# Shaping an antibody against a bacterial DUF5666 protein

The target is a bacterial protein containing a DUF5666 domain. The site in question spans several strands and neighbouring loops, where many glutamates are interspersed with a few lysines.

Target sequence: MKHLIGMLLLAGTVLSASPSIQAGEEFYGTIEKRPEGKVGTWTIGGREVVVTEKTKLEEDEGPLVVGACVEVEYEGDSVEEIETEKPEKCRKGRNPS

The binder is an antibody Fv, with each chain, VH and VL, numbered sequentially.

Starting design: VH: EVQLVESGGGLVQPGGSLRLSCAASGFRKGLKHVHWVRQAPGKGLEWVASIDTDDGSTSYADSVKGRFTISADTSKNTAYLQMNSLRAEDTAVYYCARKRNLVDPKKDIPIVKYYWGQGTLVTVSS VL: DIQMTQSPSSLSASVGDRVTITCRASQSISSELAWYQQKPGKAPKLLIYSYSNLASGVPSRFSGSRSGTDFTLTISSLQPEDFATYYCQQYISIPWTFGQGTKVEIK

The predicted pose of the binder on its target:
Amino acid sequence: MKHLIGMLLLAGTVLSASPSIQAGEEFYGTIEKRPEGKVGTWTIGGREVVVTEKTKLEEDEGPLVVGACVEVEYEGDSVEEIETEKPEKCRKGRNPS
Amino acid sequence: EVQLVESGGGLVQPGGSLRLSCAASGFRKGLKHVHWVRQAPGKGLEWVASIDTDDGSTSYADSVKGRFTISADTSKNTAYLQMNSLRAEDTAVYYCARKRNLVDPKKDIPIVKYYWGQGTLVTVSS
Amino acid sequence: DIQMTQSPSSLSASVGDRVTITCRASQSISSELAWYQQKPGKAPKLLIYSYSNLASGVPSRFSGSRSGTDFTLTISSLQPEDFATYYCQQYISIPWTFGQGTKVEIK
Repeated sequence: MKHLIGMLLLAGTVLSASPSIQAGEEFYGTIEKRPEGKVGTWTIGGREVVVTEKTKLEEDEGPLVVGACVEVEYEGDSVEEIETEKPEKCRKGRNPS
Repeated sequence: EVQLVESGGGLVQPGGSLRLSCAASGFRKGLKHVHWVRQAPGKGLEWVASIDTDDGSTSYADSVKGRFTISADTSKNTAYLQMNSLRAEDTAVYYCARKRNLVDPKKDIPIVKYYWGQGTLVTVSS
Repeated sequence: DIQMTQSPSSLSASVGDRVTITCRASQSISSELAWYQQKPGKAPKLLIYSYSNLASGVPSRFSGSRSGTDFTLTISSLQPEDFATYYCQQYISIPWTFGQGTKVEIK
């Protein structure tokens, strides 16, 4: 009884680790609204995107301003990275390569 | 870990050709913009060429236009410098480099990072 | 193209000395100037970007300043590991252009 319970707990503990979806969700969208500072809730492609002090922000294709095309990447439920992209990536519905 | 690694340098005769590679690893979003910068022995740094790997646009220094071609294979995260009609003055260590423009979201200030490879030596000699 | 004129071309200094290197741009580059340190056989190492911002891990004895198109790198108290060649670089536009370099040698 105790050994069987202990084995089940160990197996259950190991297997109870949440299966994480390794591919964080990604999408392209145009910045529609953002706070004056960078931290806070942005509206990108009609979605609310929460930017924190830990969010990676990249401006290689231009500044992160209203009207800019960006790619948003999630790690789990939180935004991992936002980076500017060329405008055509928001217009053509281009699939990620 | 973010790395750029050059390869393909060597000894070549004047008028010969050589192809350099710049393999990138650890960049989350691939190559983006890649630059080649060279340094002749005992001399300073000279920009050679750049490529935007998204749209394929390129730029070259006047000293290499018509002889060198920069390209990229984004599926391999590798940029290339094809060097034709080599001259003695092309003798140099060739570096690949990438600049990243980041923003500190809390301070709302720019952060610039540069990544340089270790360099590969090209010697053009009879 | 934007020309970057760096001076002096070399200098000799002792540990503890204050060292100043200057770089002049031929036209406005706004704040888009970097300073690099390079040791023999090594790739350039970024010290300063946006003319005054220290790159990660760079000691506070390095500082940068600007007056119009004149830019200055200062090492407040030279250390043994600071003997190297220093370059400025504008990055406002392609082609990137570099100063000719300043070799800092031990006296």

None of these binders has been made or tested; all structures and binding effects are predictions. Each step applies one or more swaps to the best design so far, the incumbent, and is judged against it.

## VH Leu102Tyr

Does Leu102Tyr make the binder less effective? Yes, it is predicted to bind less well. In CDR-H3, VH Leu102 rests against target Glu58, and tyrosine does the same. The ring adds bulk without finding a new partner, but the contacts leave the loss unexplained. The starting design remains the incumbent.

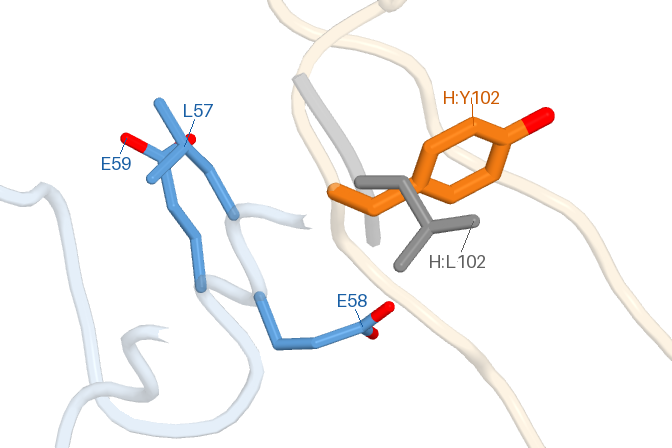
VH Leu102Tyr near target Leu57, Glu58 and Glu59, with the old side chain gray, the new one orange and target residues blue. The close-ups each come from a single predicted structure, whose polar contacts are dashed; the text counts only contacts that most of the models share.

## VH Asp108Ser

Would you expect Asp108Ser to destabilise the complex? Yes, the model makes it less stable. VH Asp108, in CDR-H3, lies against target Lys38 and forms a salt bridge with it. Neutral serine only grazes target Gly37 and Lys38. The lost charge pair is the likely cost, and aspartate stays.

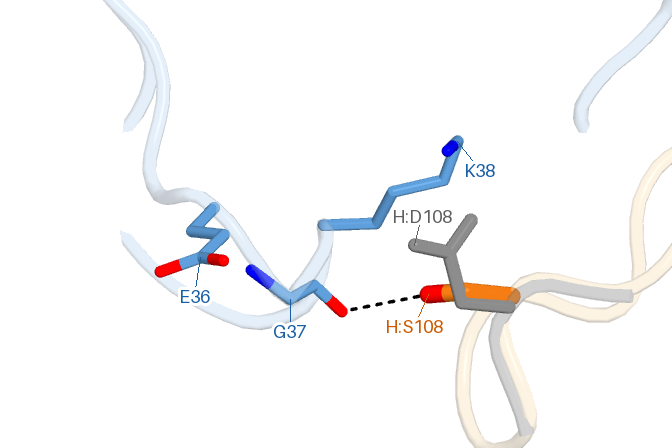
VH Asp108Ser near target Glu36, Gly37 and Lys38.

## VH Pro105Tyr

What would you expect from Pro105Tyr? Much weaker predicted binding. VH Pro105, in CDR-H3, nestles against target Glu53 and Leu57, whereas the tyrosine variant cannot be placed reliably on the target. Proline is compact and restricts the backbone, so tyrosine may both crowd the site and loosen the loop. We keep proline.

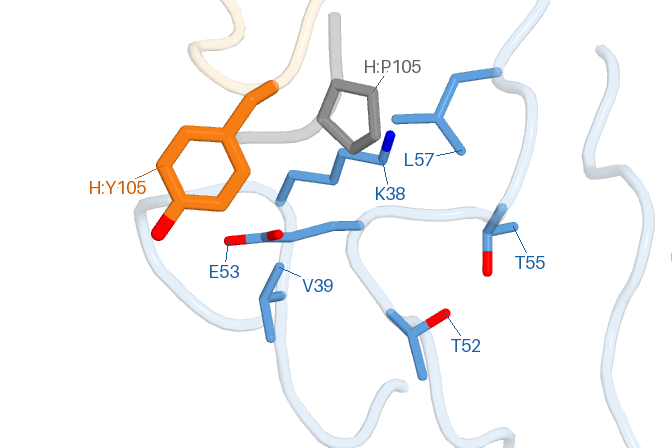
VH Pro105Tyr near target Glu53, Leu57 and their neighbours.

## VH Asp52Arg + Lys99Arg + Asn101Arg

Would this variant outcompete the incumbent? No, it is predicted to lose badly. VH Asp52, in CDR-H2, pairs with target Lys86, though it also sits near the like-charged Glu61. In CDR-H3, VH Lys99 just brushes target Asp60, while VH Asn101 hydrogen-bonds to Asp60 and, backbone to backbone, to target Glu59.

The variant has no dependable pose and is dropped. Arginine might seem suited to an acidic surface, but here it could repel target Lys86 or disturb those hydrogen bonds. We cannot single out one swap.

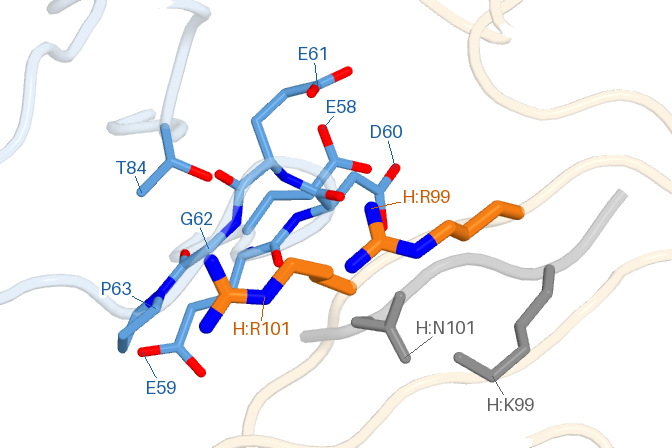
VH Asn101Arg and Lys99Arg, laid onto the earlier design's pose, near target Glu59, Asp60 and Glu61.

## VH Lys29Thr + Lys32Arg + Lys106Glu

These swaps would impair recognition of the target: true? True, and severely, according to the prediction. In CDR-H1, VH Lys29 forms salt bridges with target Glu26, Glu71 and Glu73, and VH Lys32 with target Glu83 and Glu85. In CDR-H3, VH Lys106 pairs with target Glu53.

No convincing complex emerges. Arginine preserves one charge, but threonine removes another and glutamate reverses the third. Together they plausibly spoil the electrostatic match, and the incumbent stands.

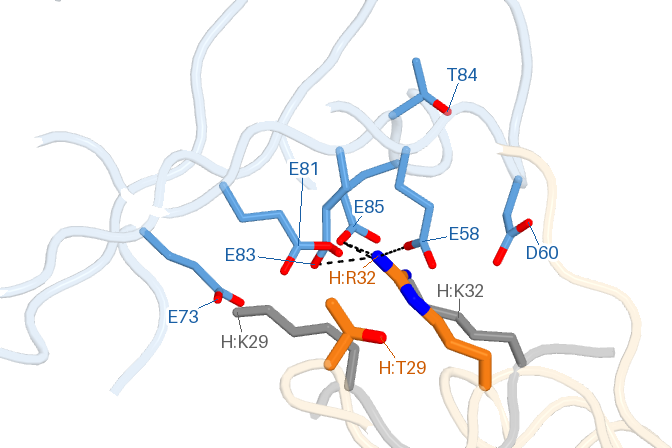
VH Lys29Thr and Lys32Arg near target Glu73, Glu83 and Glu85.

## VH Leu102Ile

Does Leu102Ile push affinity up or down? Sharply down, in the model. VH Leu102 leans on target Glu58, yet with its isomer the binder's placement becomes uncertain. Isoleucine branches right next to the backbone, which may disturb a stretch whose neighbours both make backbone hydrogen bonds to the target. Leucine is retained.

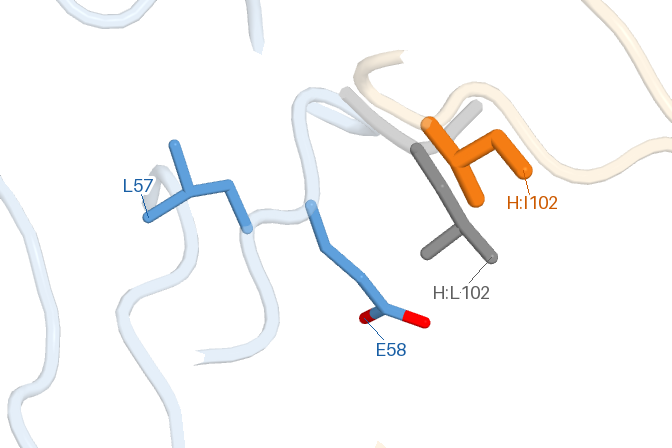
VH Leu102Ile near target Leu57 and Glu58.

## VH His33Arg + VH Lys106Ala + VL Asn53Ser

Do these swaps make the binder less effective? No, it is predicted to bind better. In CDR-H1, VH His33 hydrogen-bonds to target Glu61; arginine turns this into a salt bridge, despite lying near the positive target Lys86. VH Ala106 still touches target Glu53 but gives up lysine's salt bridge. VL position 53, in CDR-L2, makes no lasting contact either way. Elsewhere, VH Arg28 loses its bridge to target Glu75.

The new charge pair is a tempting explanation, but no variant isolates it. All three swaps pass into the new incumbent.

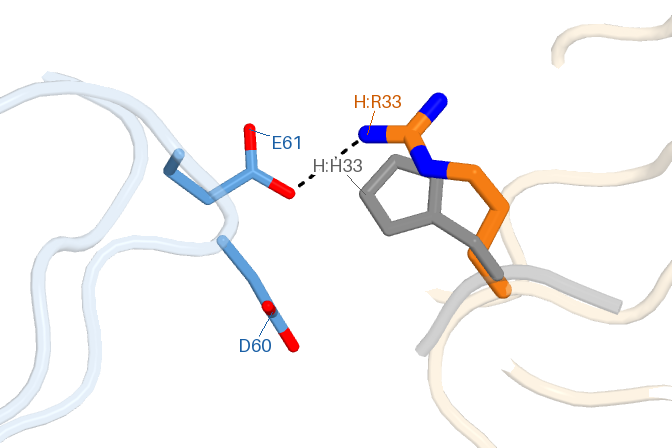
VH His33Arg near target Asp60 and Glu61.

## VH Asn101Lys

Would you expect Asn101Lys to destabilise the complex? Yes, the predicted loss of stability is large. VH Asn101 hydrogen-bonds to target Glu59 and Asp60, and the lysine variant settles into no trustworthy pose. Lysine complements these acids in charge, but the short amide probably offers a geometry that a long, flexible chain cannot. Asparagine stays.

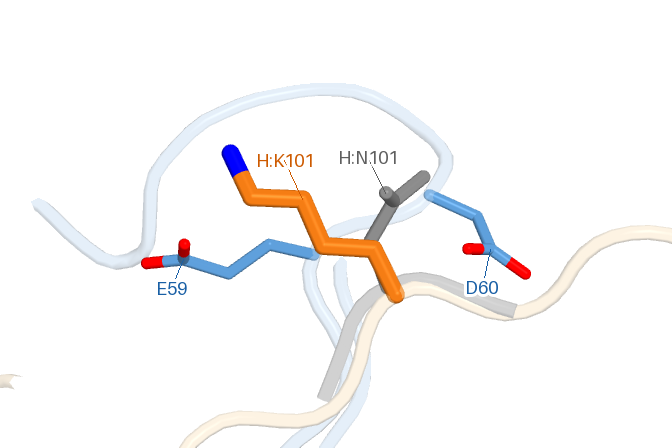
VH Asn101Lys near target Glu59 and Asp60.

## VH Arg33Phe

What should we expect from Arg33Phe? Far weaker binding, the calculation says. VH Arg33 pairs with target Glu61, and with phenylalanine the model cannot say where the binder sits. Histidine and arginine can both donate hydrogen bonds to a carboxylate. Phenylalanine cannot, which may explain the result. We keep arginine.

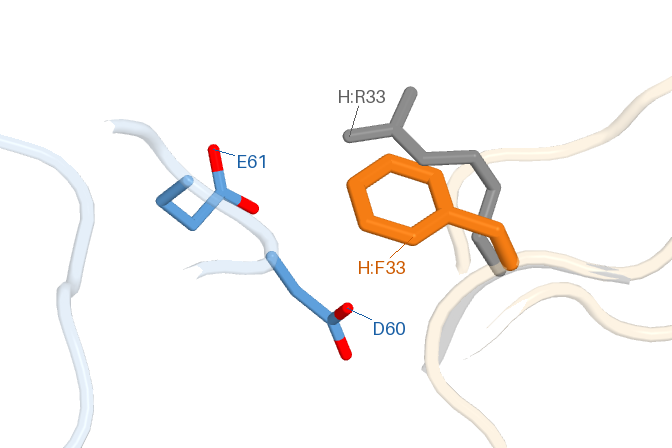
VH Arg33Phe near target Asp60 and Glu61.

## VH Asp108Ala

Would Asp108Ala outcompete the incumbent? No, it is expected to fall far behind. Alanine cannot reproduce the salt bridge from VH Asp108 to target Lys38, and no reliable pose is found. Serine also fares worse here, so the negative charge seems to matter. Aspartate remains.

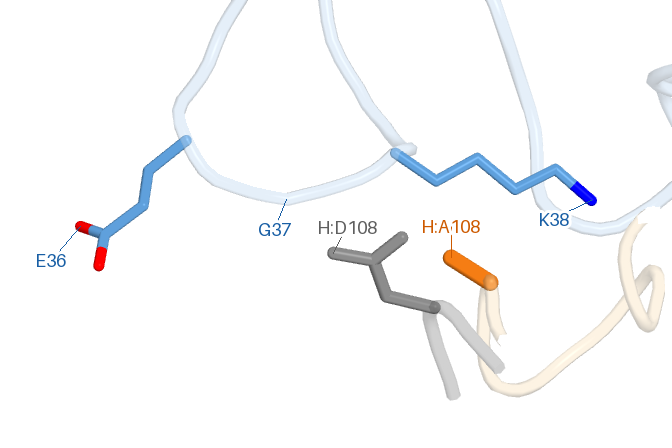
VH Asp108Ala near target Glu36, Gly37 and Lys38.

## VH Val103Leu

Val103Leu would impair recognition: true? True, with a steep predicted decline. VH Val103, in CDR-H3, fits against target Lys38, Leu57 and Glu59, and its backbone hydrogen-bonds to that of Leu57. The leucine variant has no well-defined placement. Valine favours an extended backbone, and a longer side chain may push the paired backbones apart. The swap is discarded.

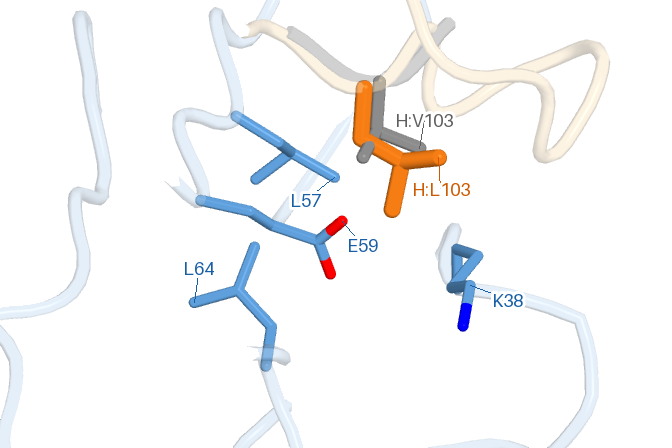
VH Val103Leu near target Lys38, Leu57, Glu59 and Leu64.

## VH Leu102Tyr

On the present incumbent, does Leu102Tyr push affinity up or down? Up, by prediction. Tyrosine again replaces leucine against target Glu58, but contacts shift around it. VH Lys29 now presses against target Glu83, and VH Arg100 gains a salt bridge to that residue. VH Val103 stops packing against target Leu57, and VH Asp108 loses its close fit to target Lys38 while keeping the salt bridge.

The same swap loses on the starting design, so its value depends on context, perhaps through a small change in how the binder sits. This variant becomes the incumbent.

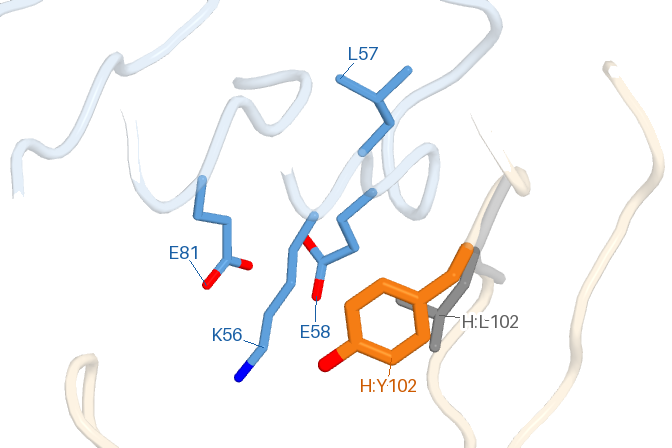
VH Leu102Tyr near target Lys56, Leu57, Glu58 and Glu81.

## VH Lys29Asn

Does Lys29Asn make the binder less effective? No, predicted binding is about the same. VH Lys29 forms salt bridges with target Glu71, Glu73 and Glu83, whereas asparagine touches and hydrogen-bonds to Glu83 alone. VH Lys32 also loses its bridge to Glu83.

Meanwhile, VH Arg28 gains a hydrogen bond to the backbone of target Tyr74, and VH Tyr102 reaches target Lys56. These gains may offset the losses, and exposed salt bridges can be worth less than they look. With no clear advantage, lysine stays.

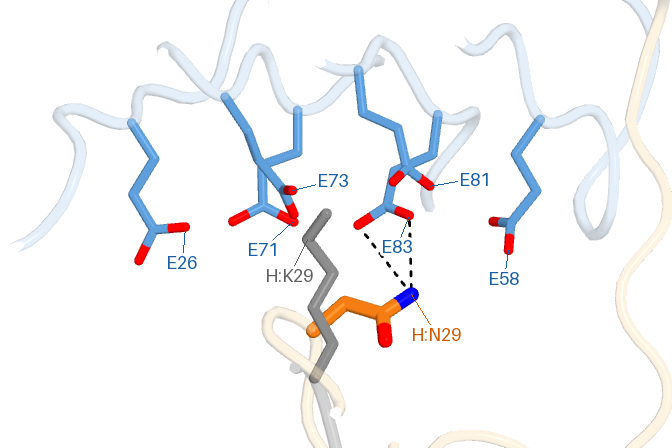
VH Lys29Asn near target Glu71, Glu73 and Glu83.

## VH Lys32Met + Val103Gln + Ala106Val

Would you expect these swaps to destabilise the complex? Yes, greatly, in the model. VH Lys32 pairs with target Glu83 and Glu85, VH Val103 lies against target Lys38 and Glu59, and VH Ala106 touches target Glu53.

The variant yields no credible pose and is set aside. Methionine removes a charge, glutamine puts a longer polar chain into a close fit, and valine adds bulk. This step alone cannot apportion the blame.

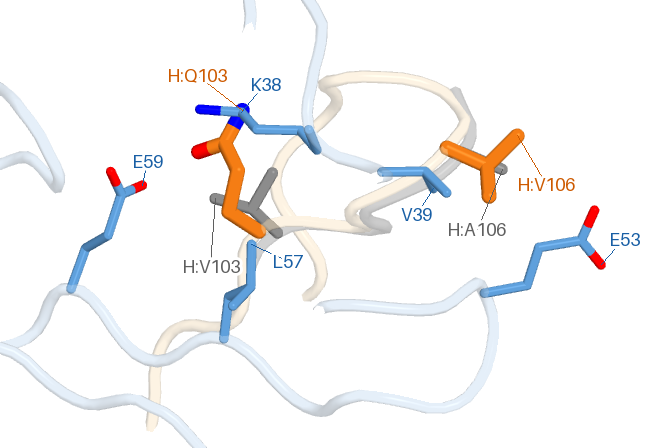
VH Val103Gln and Ala106Val near target Lys38, Glu53, Leu57 and Glu59.

## VH Lys29Trp + Asp52Gln + Asn101His

What would you expect from this combination? Much poorer predicted binding. Tryptophan puts a bulky ring where VH Lys29 meets target glutamates. Glutamine removes the charge that pairs VH Asp52 with target Lys86, and histidine reshapes VH Asn101 beside target Glu59 and Asp60. The binding arrangement is left unresolved, and any of the three could be responsible. The incumbent holds.

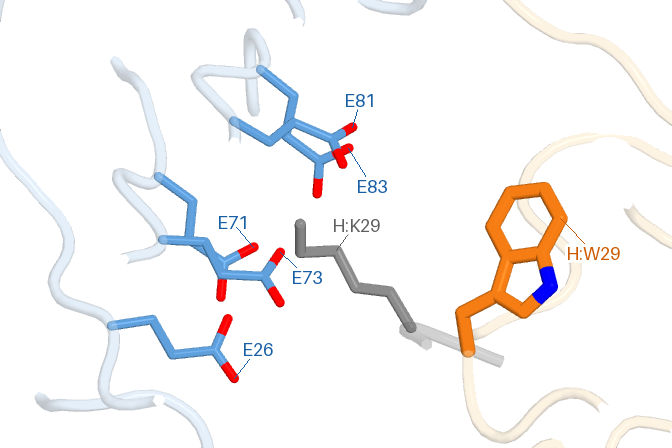
VH Lys29Trp, laid onto the earlier design's pose, near target Glu71, Glu73 and Glu83.

## VH Ala106Val

Would Ala106Val alone outcompete the incumbent? Probably not; they are predicted to be evenly matched. Either residue at VH position 106 touches target Glu53, so the extra bulk seems tolerated but unrewarded. The earlier loss with VH Lys32Met + Val103Gln + Ala106Val therefore probably involves one or both of the other swaps. Alanine stays.

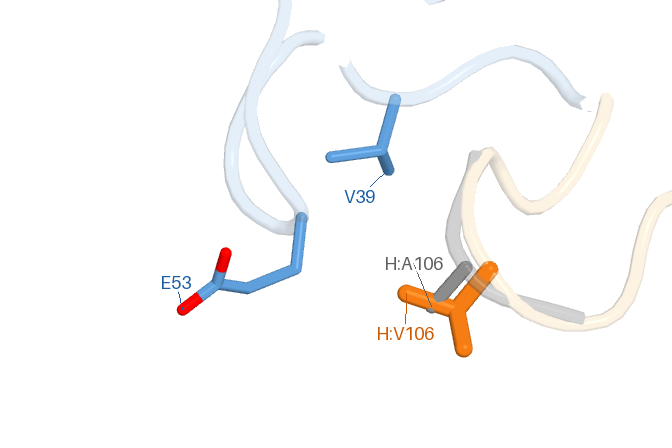
VH Ala106Val near target Val39 and Glu53.

## What this target wants

The best design carries VH His33Arg + Leu102Tyr + Lys106Ala and VL Asn53Ser. It is predicted to bind far better than the starting design, with moderate confidence in its modelled interface.

Final design: VH: EVQLVESGGGLVQPGGSLRLSCAASGFRKGLKRVHWVRQAPGKGLEWVASIDTDDGSTSYADSVKGRFTISADTSKNTAYLQMNSLRAEDTAVYYCARKRNYVDPAKDIPIVKYYWGQGTLVTVSS VL: DIQMTQSPSSLSASVGDRVTITCRASQSISSELAWYQQKPGKAPKLLIYSYSSLASGVPSRFSGSRSGTDFTLTISSLQPEDFATYYCQQYISIPWTFGQGTKVEIK

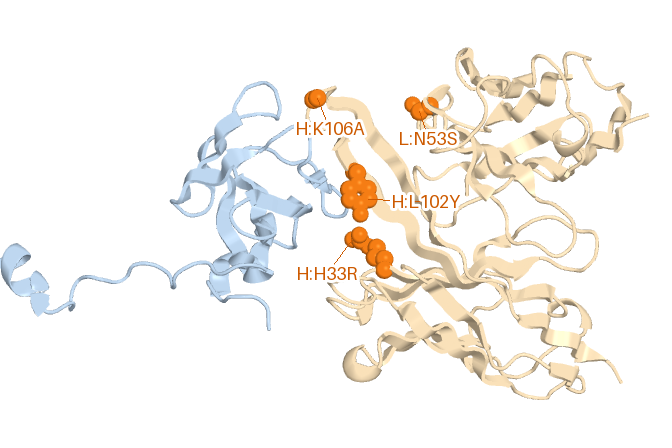
The whole final complex, with the target pale blue, the binder pale orange and side chains that differ from the start as orange spheres.

The predictions favour an interface carried by VH, with charges matched locally. VH Arg28, Lys29, Lys32, Arg33 and Arg100 meet the target's glutamates, although position 29 also accepts asparagine. The target's lysines call for acids: VH Asp108 at Lys38, and VH Asp52 and Asp54 at Lys86, with Asp54 also reaching Lys89. The CDR-H2 pairings are not tested by any single swap.

In CDR-H3, the predictions favour precise shape: the short amide of VH Asn101 beside target Glu59 and Asp60, compact VH Val103 pairing its backbone with target Leu57, and rigid VH Pro105 against target Glu53 and Leu57. Tyrosine at VH position 102 helps only in the later background, while position 106 takes alanine or valine about equally well.

The models argue against neutralising VH Asp108, putting phenylalanine at position 33 or isoleucine at 102, and enlarging positions 101, 103 or 105. Even on so acidic a surface, added positive charge appears useful only where the side chain also fits.